Researcher: The target is a DUF4426 domain-containing protein from Idiomarina: MLKSTLFALSVAFVAVFSSATYAEQKQTLGNWDVHYSAFTSTFLAPKVAATYGITRSASKGVLNISVLDKNTQAPQELEVTGQVVNPLGQIQSLEFQKITEAEAVYYITQFDYTNAETLRFTINIGDEQTLKFNQEFWLND

The starting nanobody, numbered sequentially, is: EVQLVESGGGLVQAGGSLRLSCVASGITLGPFAMAWYRQPPGNERDWVATIAGSRTKYADSVKGRFTVSRDNAKNTLYLQMNSLEPEDTATYYCWDFFFGIWGQGTLVTVSS

Backbone model:
Amino acid sequence: MLKSTLFALSVAFVAVFSSATYAEQKQTLGNWDVHYSAFTSTFLAPKVAATYGITRSASKGVLNISVLDKNTQAPQELEVTGQVVNPLGQIQSLEFQKITEAEAVYYITQFDYTNAETLRFTINIGDEQTLKFNQEFWLND
Amino acid sequence: EVQLVESGGGLVQAGGSLRLSCVASGITLGPFAMAWYRQPPGNERDWVATIAGSRTKYADSVKGRFTVSRDNAKNTLYLQMNSLEPEDTATYYCWDFFFGIWGQGTLVTVSS
């Protein structure tokens, strides 16, 4: 029986202390819950980075996108494209590769950044949806 | 540094229950595929359960007894283990498919 959910309601209230490290990275866009995470490439194990052709470097980041149907939570295979713009207005076009692992579908790409740089991401999800977010990166992360 | 840290292991009698936790640090896990594995003493590491989004899968040996879940707000993966048997004795590891990392493991001993 798959119905046993929500019996621990009172415990969730204690975790009011937000941590910037654990901020939710999700936007609901149309029918999709779009999960995203951007991080320094050195967080990847060397074999994983090599498998996906990612350069591990203090100045390279990775963006991971996962698109789920908002009602069923089923992973979606869609076209994912995008760009990132730095504070000087310089544009990097993002080329995503799709990864299917276990029962998940991810879209990953890499990008360059410099120290204390706030990057502005614009990601097109399918034909009609756009994810936008900003994130600051540091070379010693 | 991205790390996975398991906890909740211990000694429990056959028929008992135990809940394992795996807390991620250094990154928000989101919807990434994660799994529990276990390594019985002197044996290979065996797959136990996988969660991806809201979908779950289980090894035949644990179906109906174990439930994998996660709480993204707490950055935590759980394994609820019920009706434990001595053959469930093992070190339990969580695994993240995307980062390719293991936790350190937590020992579960089921006594008859």

Modeller: Every structure here, and every gain, loss or unchanged result, is computed rather than measured.

Researcher: The first step is T28->N/F98->P. In CDR1, T28 grazes target Y22, A23 and S37. In CDR3, F98 rests against target F39, L44, N64, Y106 and I108. What happens?

Modeller: A large predicted loss, with no reliable pose. Proline probably cannot fill the mostly hydrophobic patch that the phenyl ring covers, though either edit could contribute.

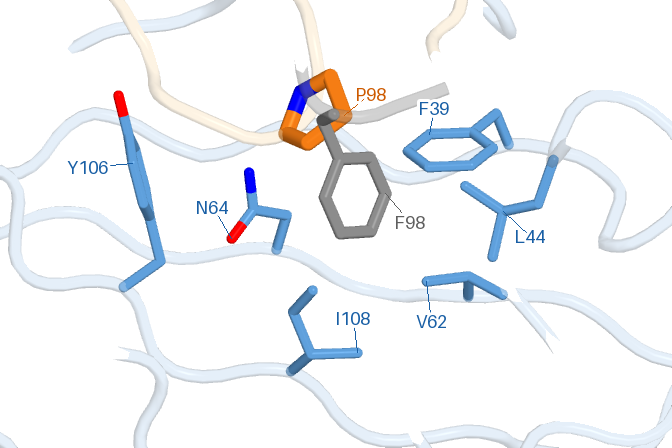
F98->P near target F39, L44 and Y106, with the old side chain gray, the new one orange and target residues blue. Each close-up shows one of several predicted models, with close polar atoms joined by dashes; a bond that most other predictions lack is treated as absent in the text.

Researcher: What about F32->H/F97->Q/F98->P? Besides F98, this replaces CDR1's F32, which touches target N64 and Y106, and CDR3's F97, which lies against target E101 and A102.

Modeller: The calculation strongly disfavors it and finds no convincing placement. Removing so much hydrophobic surface may leave too little to anchor the loops. We keep the starting design.

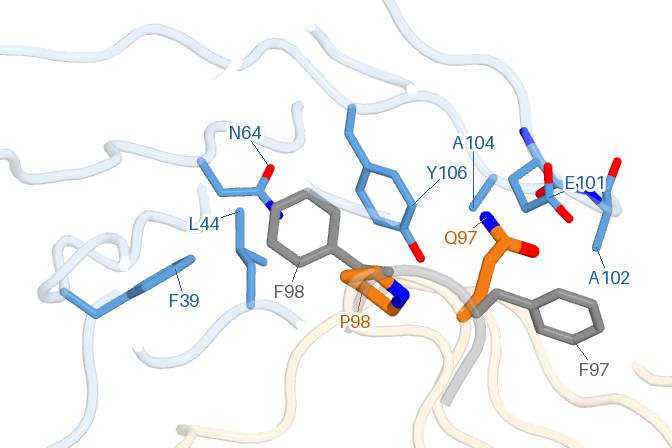
F97->Q/F98->P overlaid on the earlier pose, near target F39, E101 and Y106.

Researcher: Next is T28->S/T50->R/S54->T. Like T28, CDR2's T50 makes only light contact, with target A102, while S54 meets target Q73.

Modeller: Predicted affinity is higher, and this becomes the working design. R50 lies against target A102 and E103, forming a salt bridge with the latter. T54 retains the Q73 contact and S28 stays peripheral. The charge pairing is a plausible cause, but it isn't isolated.

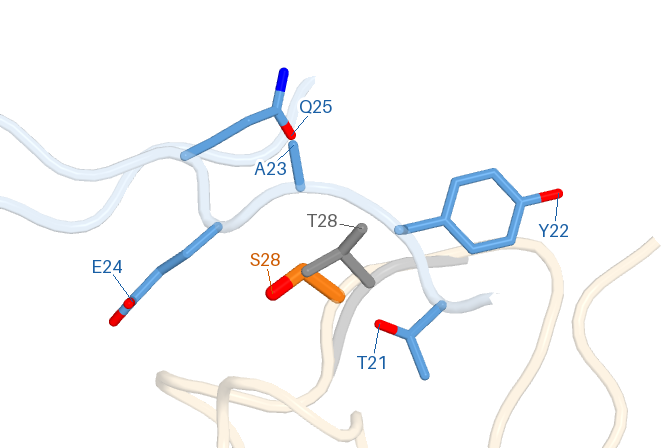
T28->S beside target Y22, A23 and Q25.

Researcher: And S28->N/R50->H? S28 brushes target Y22, Q25 and S37, and R50 holds that salt bridge.

Modeller: Another predicted gain, so both edits carry forward. N28 hydrogen-bonds to the target's Y22 backbone and nestles against Y22, A23 and E24. H50 only skims A102 and E103, but binder K57 gains contact with E103, and framework N72 hydrogen-bonds to target E24. The salt bridge appears dispensable, perhaps because these contacts compensate.

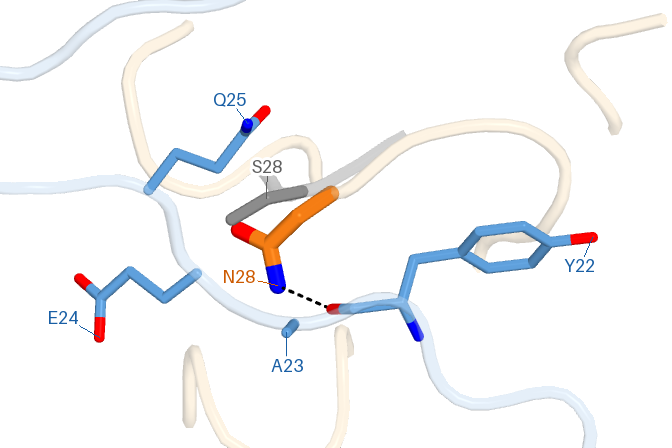
S28->N alongside target Y22, A23 and E24.

Researcher: Now T54->S/F97->Q/F98->P. T54 touches target Q73, while F97 and F98 still occupy their original patches.

Modeller: This is predicted to diminish binding sharply, and no dependable pose emerges. Losing both CDR3 rings is the likeliest explanation, so the working design stands.

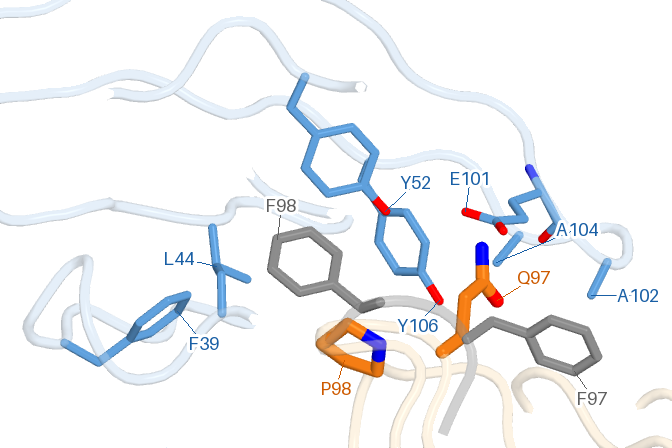
F97->Q/F98->P overlaid on the earlier pose, near target L44, Y52 and E101.

Researcher: How about M34->V/H50->T? M34, in CDR1, has no persistent target contact, and H50 sits lightly by target A102 and E103.

Modeller: Predicted affinity is much lower. V34 also stays off the target, T50 just reaches A102, and binder N28 loses target A23. Those small changes don't explain so large a drop.

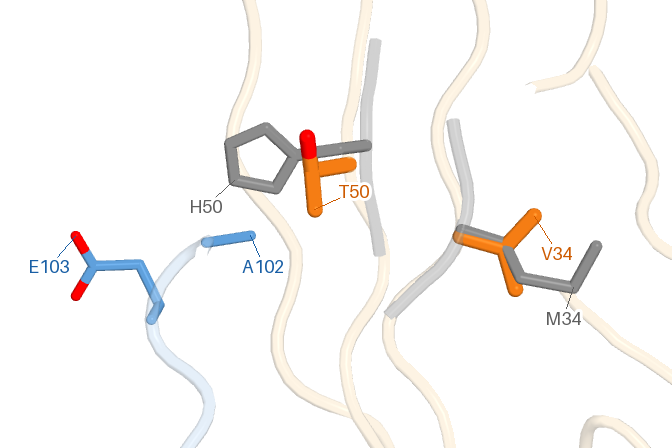
M34->V/H50->T with target A102 and E103.

Researcher: Then F32->H/H50->T/T54->S? F32 now lies against target S37, N64 and Y106; H50 skims E103 and T54 touches Q73.

Modeller: That is predicted to be very harmful. H32 hardly reaches N64 and Y106, T50 and S54 lack stable contacts, and binder N28 loses its hydrogen bond to the Y22 backbone. Binder P31 gains target S66 and N75 gains target Y22, but both loops seem to loosen overall.

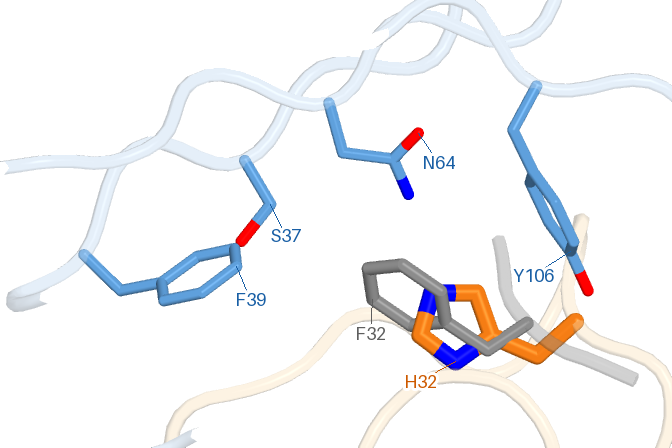
F32->H near target S37, N64 and Y106.

Researcher: What of R55->Y/F98->G? CDR2's R55 leans on target P75, and F98 covers the patch around target F39.

Modeller: The predicted loss is large, with no trustworthy pose. Glycine offers that patch no side chain and makes the loop more flexible, which may matter more than the tyrosine.

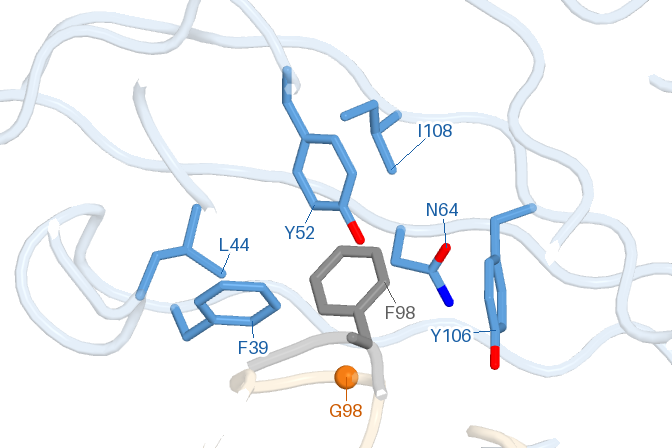
F98->G overlaid on the earlier pose, near target F39, L44 and I108.

Researcher: Next, T54->Y/F97->M/F98->N, replacing the residues against target Q73, the E101 and A102 pair, and the F39 patch, respectively.

Modeller: It is heavily disfavored by the calculation, which cannot place the binder with confidence. Methionine stays hydrophobic, but a small polar asparagine probably substitutes poorly for F98, and tyrosine could crowd position 54.

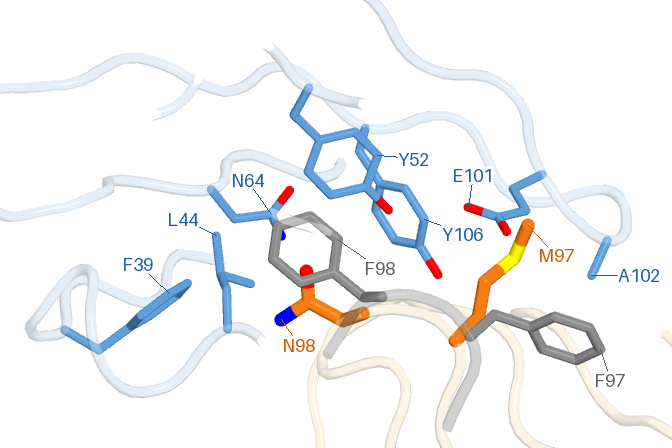
F97->M/F98->N overlaid on the earlier pose, near target F39, E101 and Y106.

Researcher: And P31->S/R55->I/F98->K? CDR1's P31 sits against target H35, R55 against P75, and F98 in its usual patch.

Modeller: Predicted affinity falls steeply, and the pose is unresolved. Burying lysine's charge among hydrophobic residues would be costly, and serine may relax CDR1. The working design is still the one from step four.

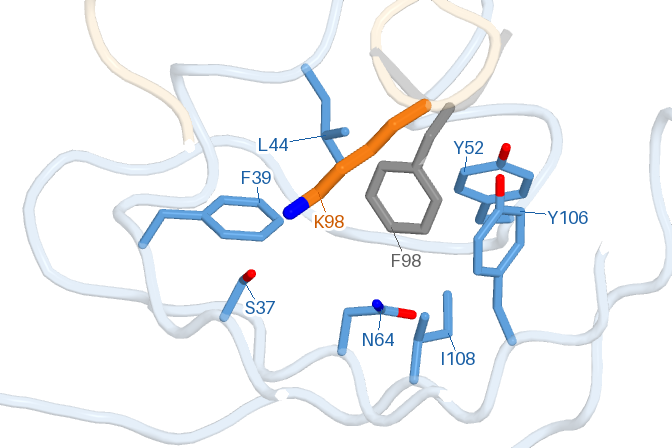
F98->K overlaid on the earlier pose, near target F39, L44 and Y106.

Researcher: Now F32->H/R55->K/F97->Q/F98->P. F32 touches target S37, N64 and Y106, R55 touches P75, F97 touches E101 and A102, and F98 fills the F39 patch.

Modeller: This is predicted to boost binding and becomes the working design. The pose shifts. H32 hydrogen-bonds to target E24, and K55 meets E103. Q97 touches E101 and hydrogen-bonds to Y106, while P98 rests on Y106 and bonds to target Y52 through its backbone. Binder N28 leaves Y22 for hydrogen bonds with E24 and H35, and binder G26 pairs backbones with E24.

Step two had all these edits except K55, but also lacked N28, H50 and T54. The benefit seems to depend on the combination, with a polar network replacing aromatic packing.

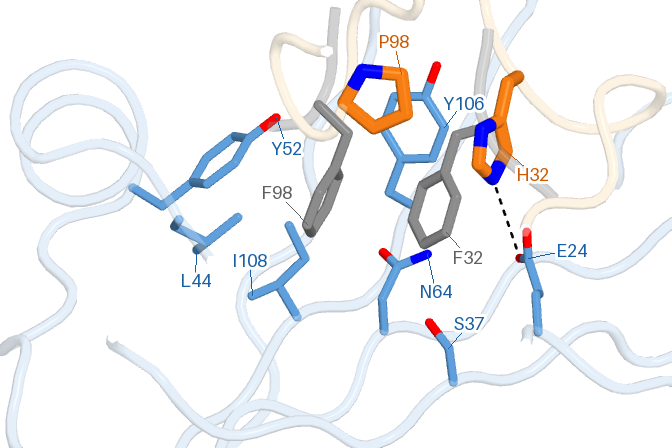
F32->H/F98->P with target E24, Y52 and Y106.

Researcher: What about N28->L/A33->P/F99->M? N28 bonds to target E24 and H35. CDR1's A33 touches E101 and bonds to Y106 through its backbone. CDR3's F99 lies against F39, F43, L44 and N64.

Modeller: A large predicted loss, without a credible pose. Each edit could hurt: leucine's side chain cannot hydrogen-bond, proline lacks a backbone NH, and methionine gives up the ring on the hydrophobic patch.

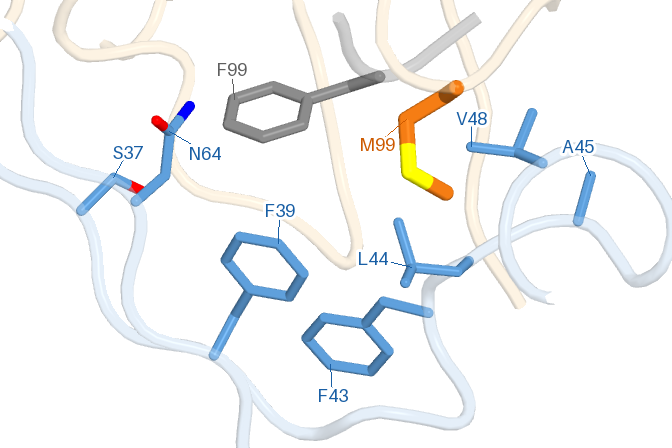
F99->M among target F39, F43 and L44.

Researcher: Next is I27->R/P31->Q/G53->R/P98->I. In CDR1, I27 brushes target E24, and P31 now contacts H35, S66 and L68. CDR2's G53 grazes P75 and E103, and P98 engages Y52 and Y106.

Modeller: The set is predicted to be very harmful, leaving the placement uncertain. Both prolines may hold their loops in shape, and the arginines may not fit, despite the nearby glutamates.

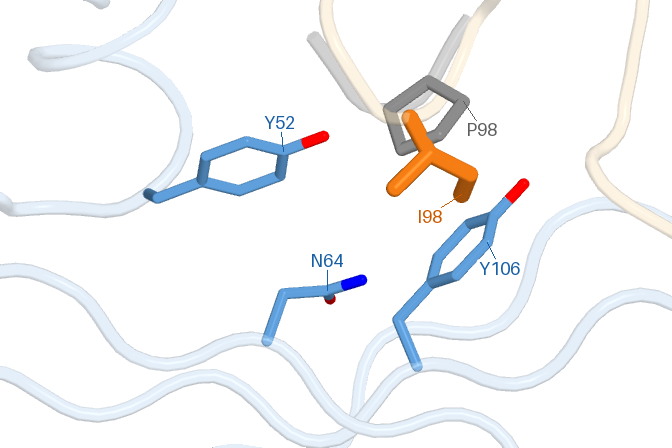
P98->I overlaid on the earlier pose, near target Y52, N64 and Y106.

Researcher: And I27->S/T54->R/Q97->N/G100->E? I27 brushes target E24, T54 now hydrogen-bonds to E103 through backbone and side chain, and Q97 bonds to Y106. CDR3's G100 just reaches target V48.

Modeller: Predicted affinity is far lower, again with no settled pose. Asparagine may be too short to reach Y106, arginine lacks threonine's hydroxyl, and glutamate brings charge beside a valine.

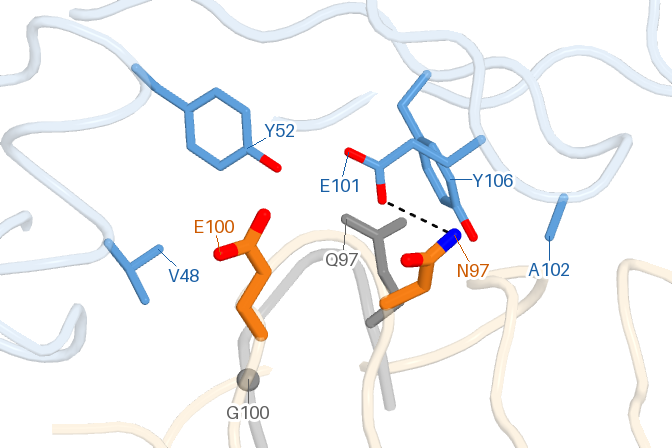
Q97->N/G100->E near target V48, E101 and Y106.

Researcher: How does G26->F/P31->M/T54->K fare? G26, in CDR1, pairs backbones with target E24, P31 contacts H35, S66 and L68, and T54 bonds to E103.

Modeller: The calculation strongly disfavors it and yields no reliable complex. All the replacements are larger, so they may disturb closely fitted loops.

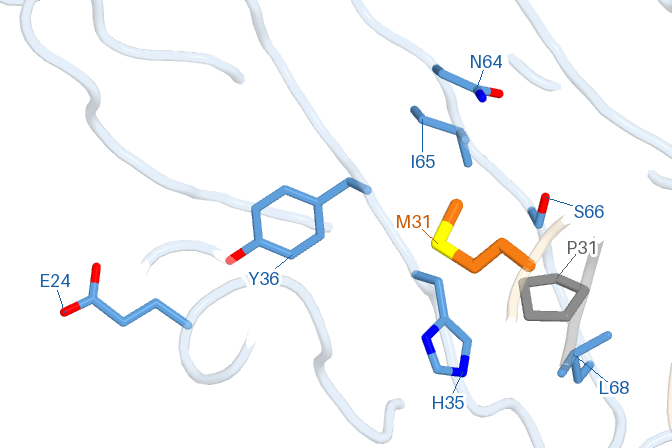
P31->M near target H35, S66 and L68.

Researcher: Then P31->Y/H50->N/T54->R? P31 and T54 have those same partners, and H50 skims target E101 and A102.

Modeller: It is predicted to diminish binding greatly. Y31 keeps proline's partners and adds a hydrogen bond to target E24, but binder N28 loses its H35 contacts and its packing against E24. N50 just grazes E101, and R54 keeps only the backbone bond to E103. The added bulk probably disrupts more than it supplies.

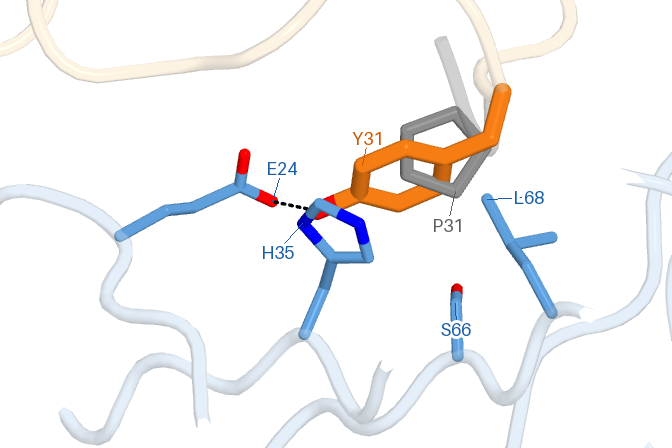
P31->Y with target E24, H35, S66 and L68.

Researcher: Which design is best overall, and what does this target want?

Modeller: The working design from step eleven, a large predicted gain over the start, with a confidently modelled interface. It carries T28->N/F32->H/T50->H/S54->T/R55->K/F97->Q/F98->P.

Its sequence is: EVQLVESGGGLVQAGGSLRLSCVASGINLGPHAMAWYRQPPGNERDWVAHIAGTKTKYADSVKGRFTVSRDNAKNTLYLQMNSLEPEDTATYYCWDQPFGIWGQGTLVTVSS

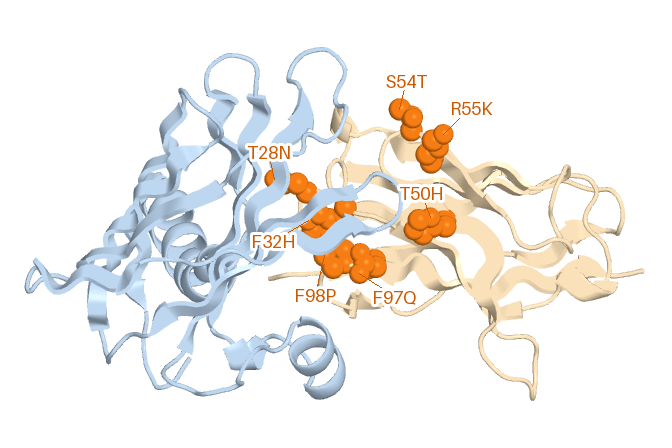
The final complex, with the target pale blue, the binder pale orange and side chains that differ from the start as orange spheres.

Modeller: The predictions favor a compact, polar CDR1: G26, N28 and H32 bonding to target E24, N28 also to H35, P31 against H35, S66 and L68, and A33's backbone bonding to Y106. In CDR2, they favor T54's hydroxyl and backbone at target E103, with K55 alongside. In CDR3, Q97 and P98 engage target Y106 and Y52, while aromatic F99 covers F39, F43 and L44, with binder V2 and I101 also against F43.

They disfavor combinations that put bulky residues at binder positions 31 or 54, or replace H50 with threonine or asparagine. Removing F98 is favored only when proline arrives with the full set of polar partners. No edit is tested alone, so these preferences apply to combinations within a particular pose.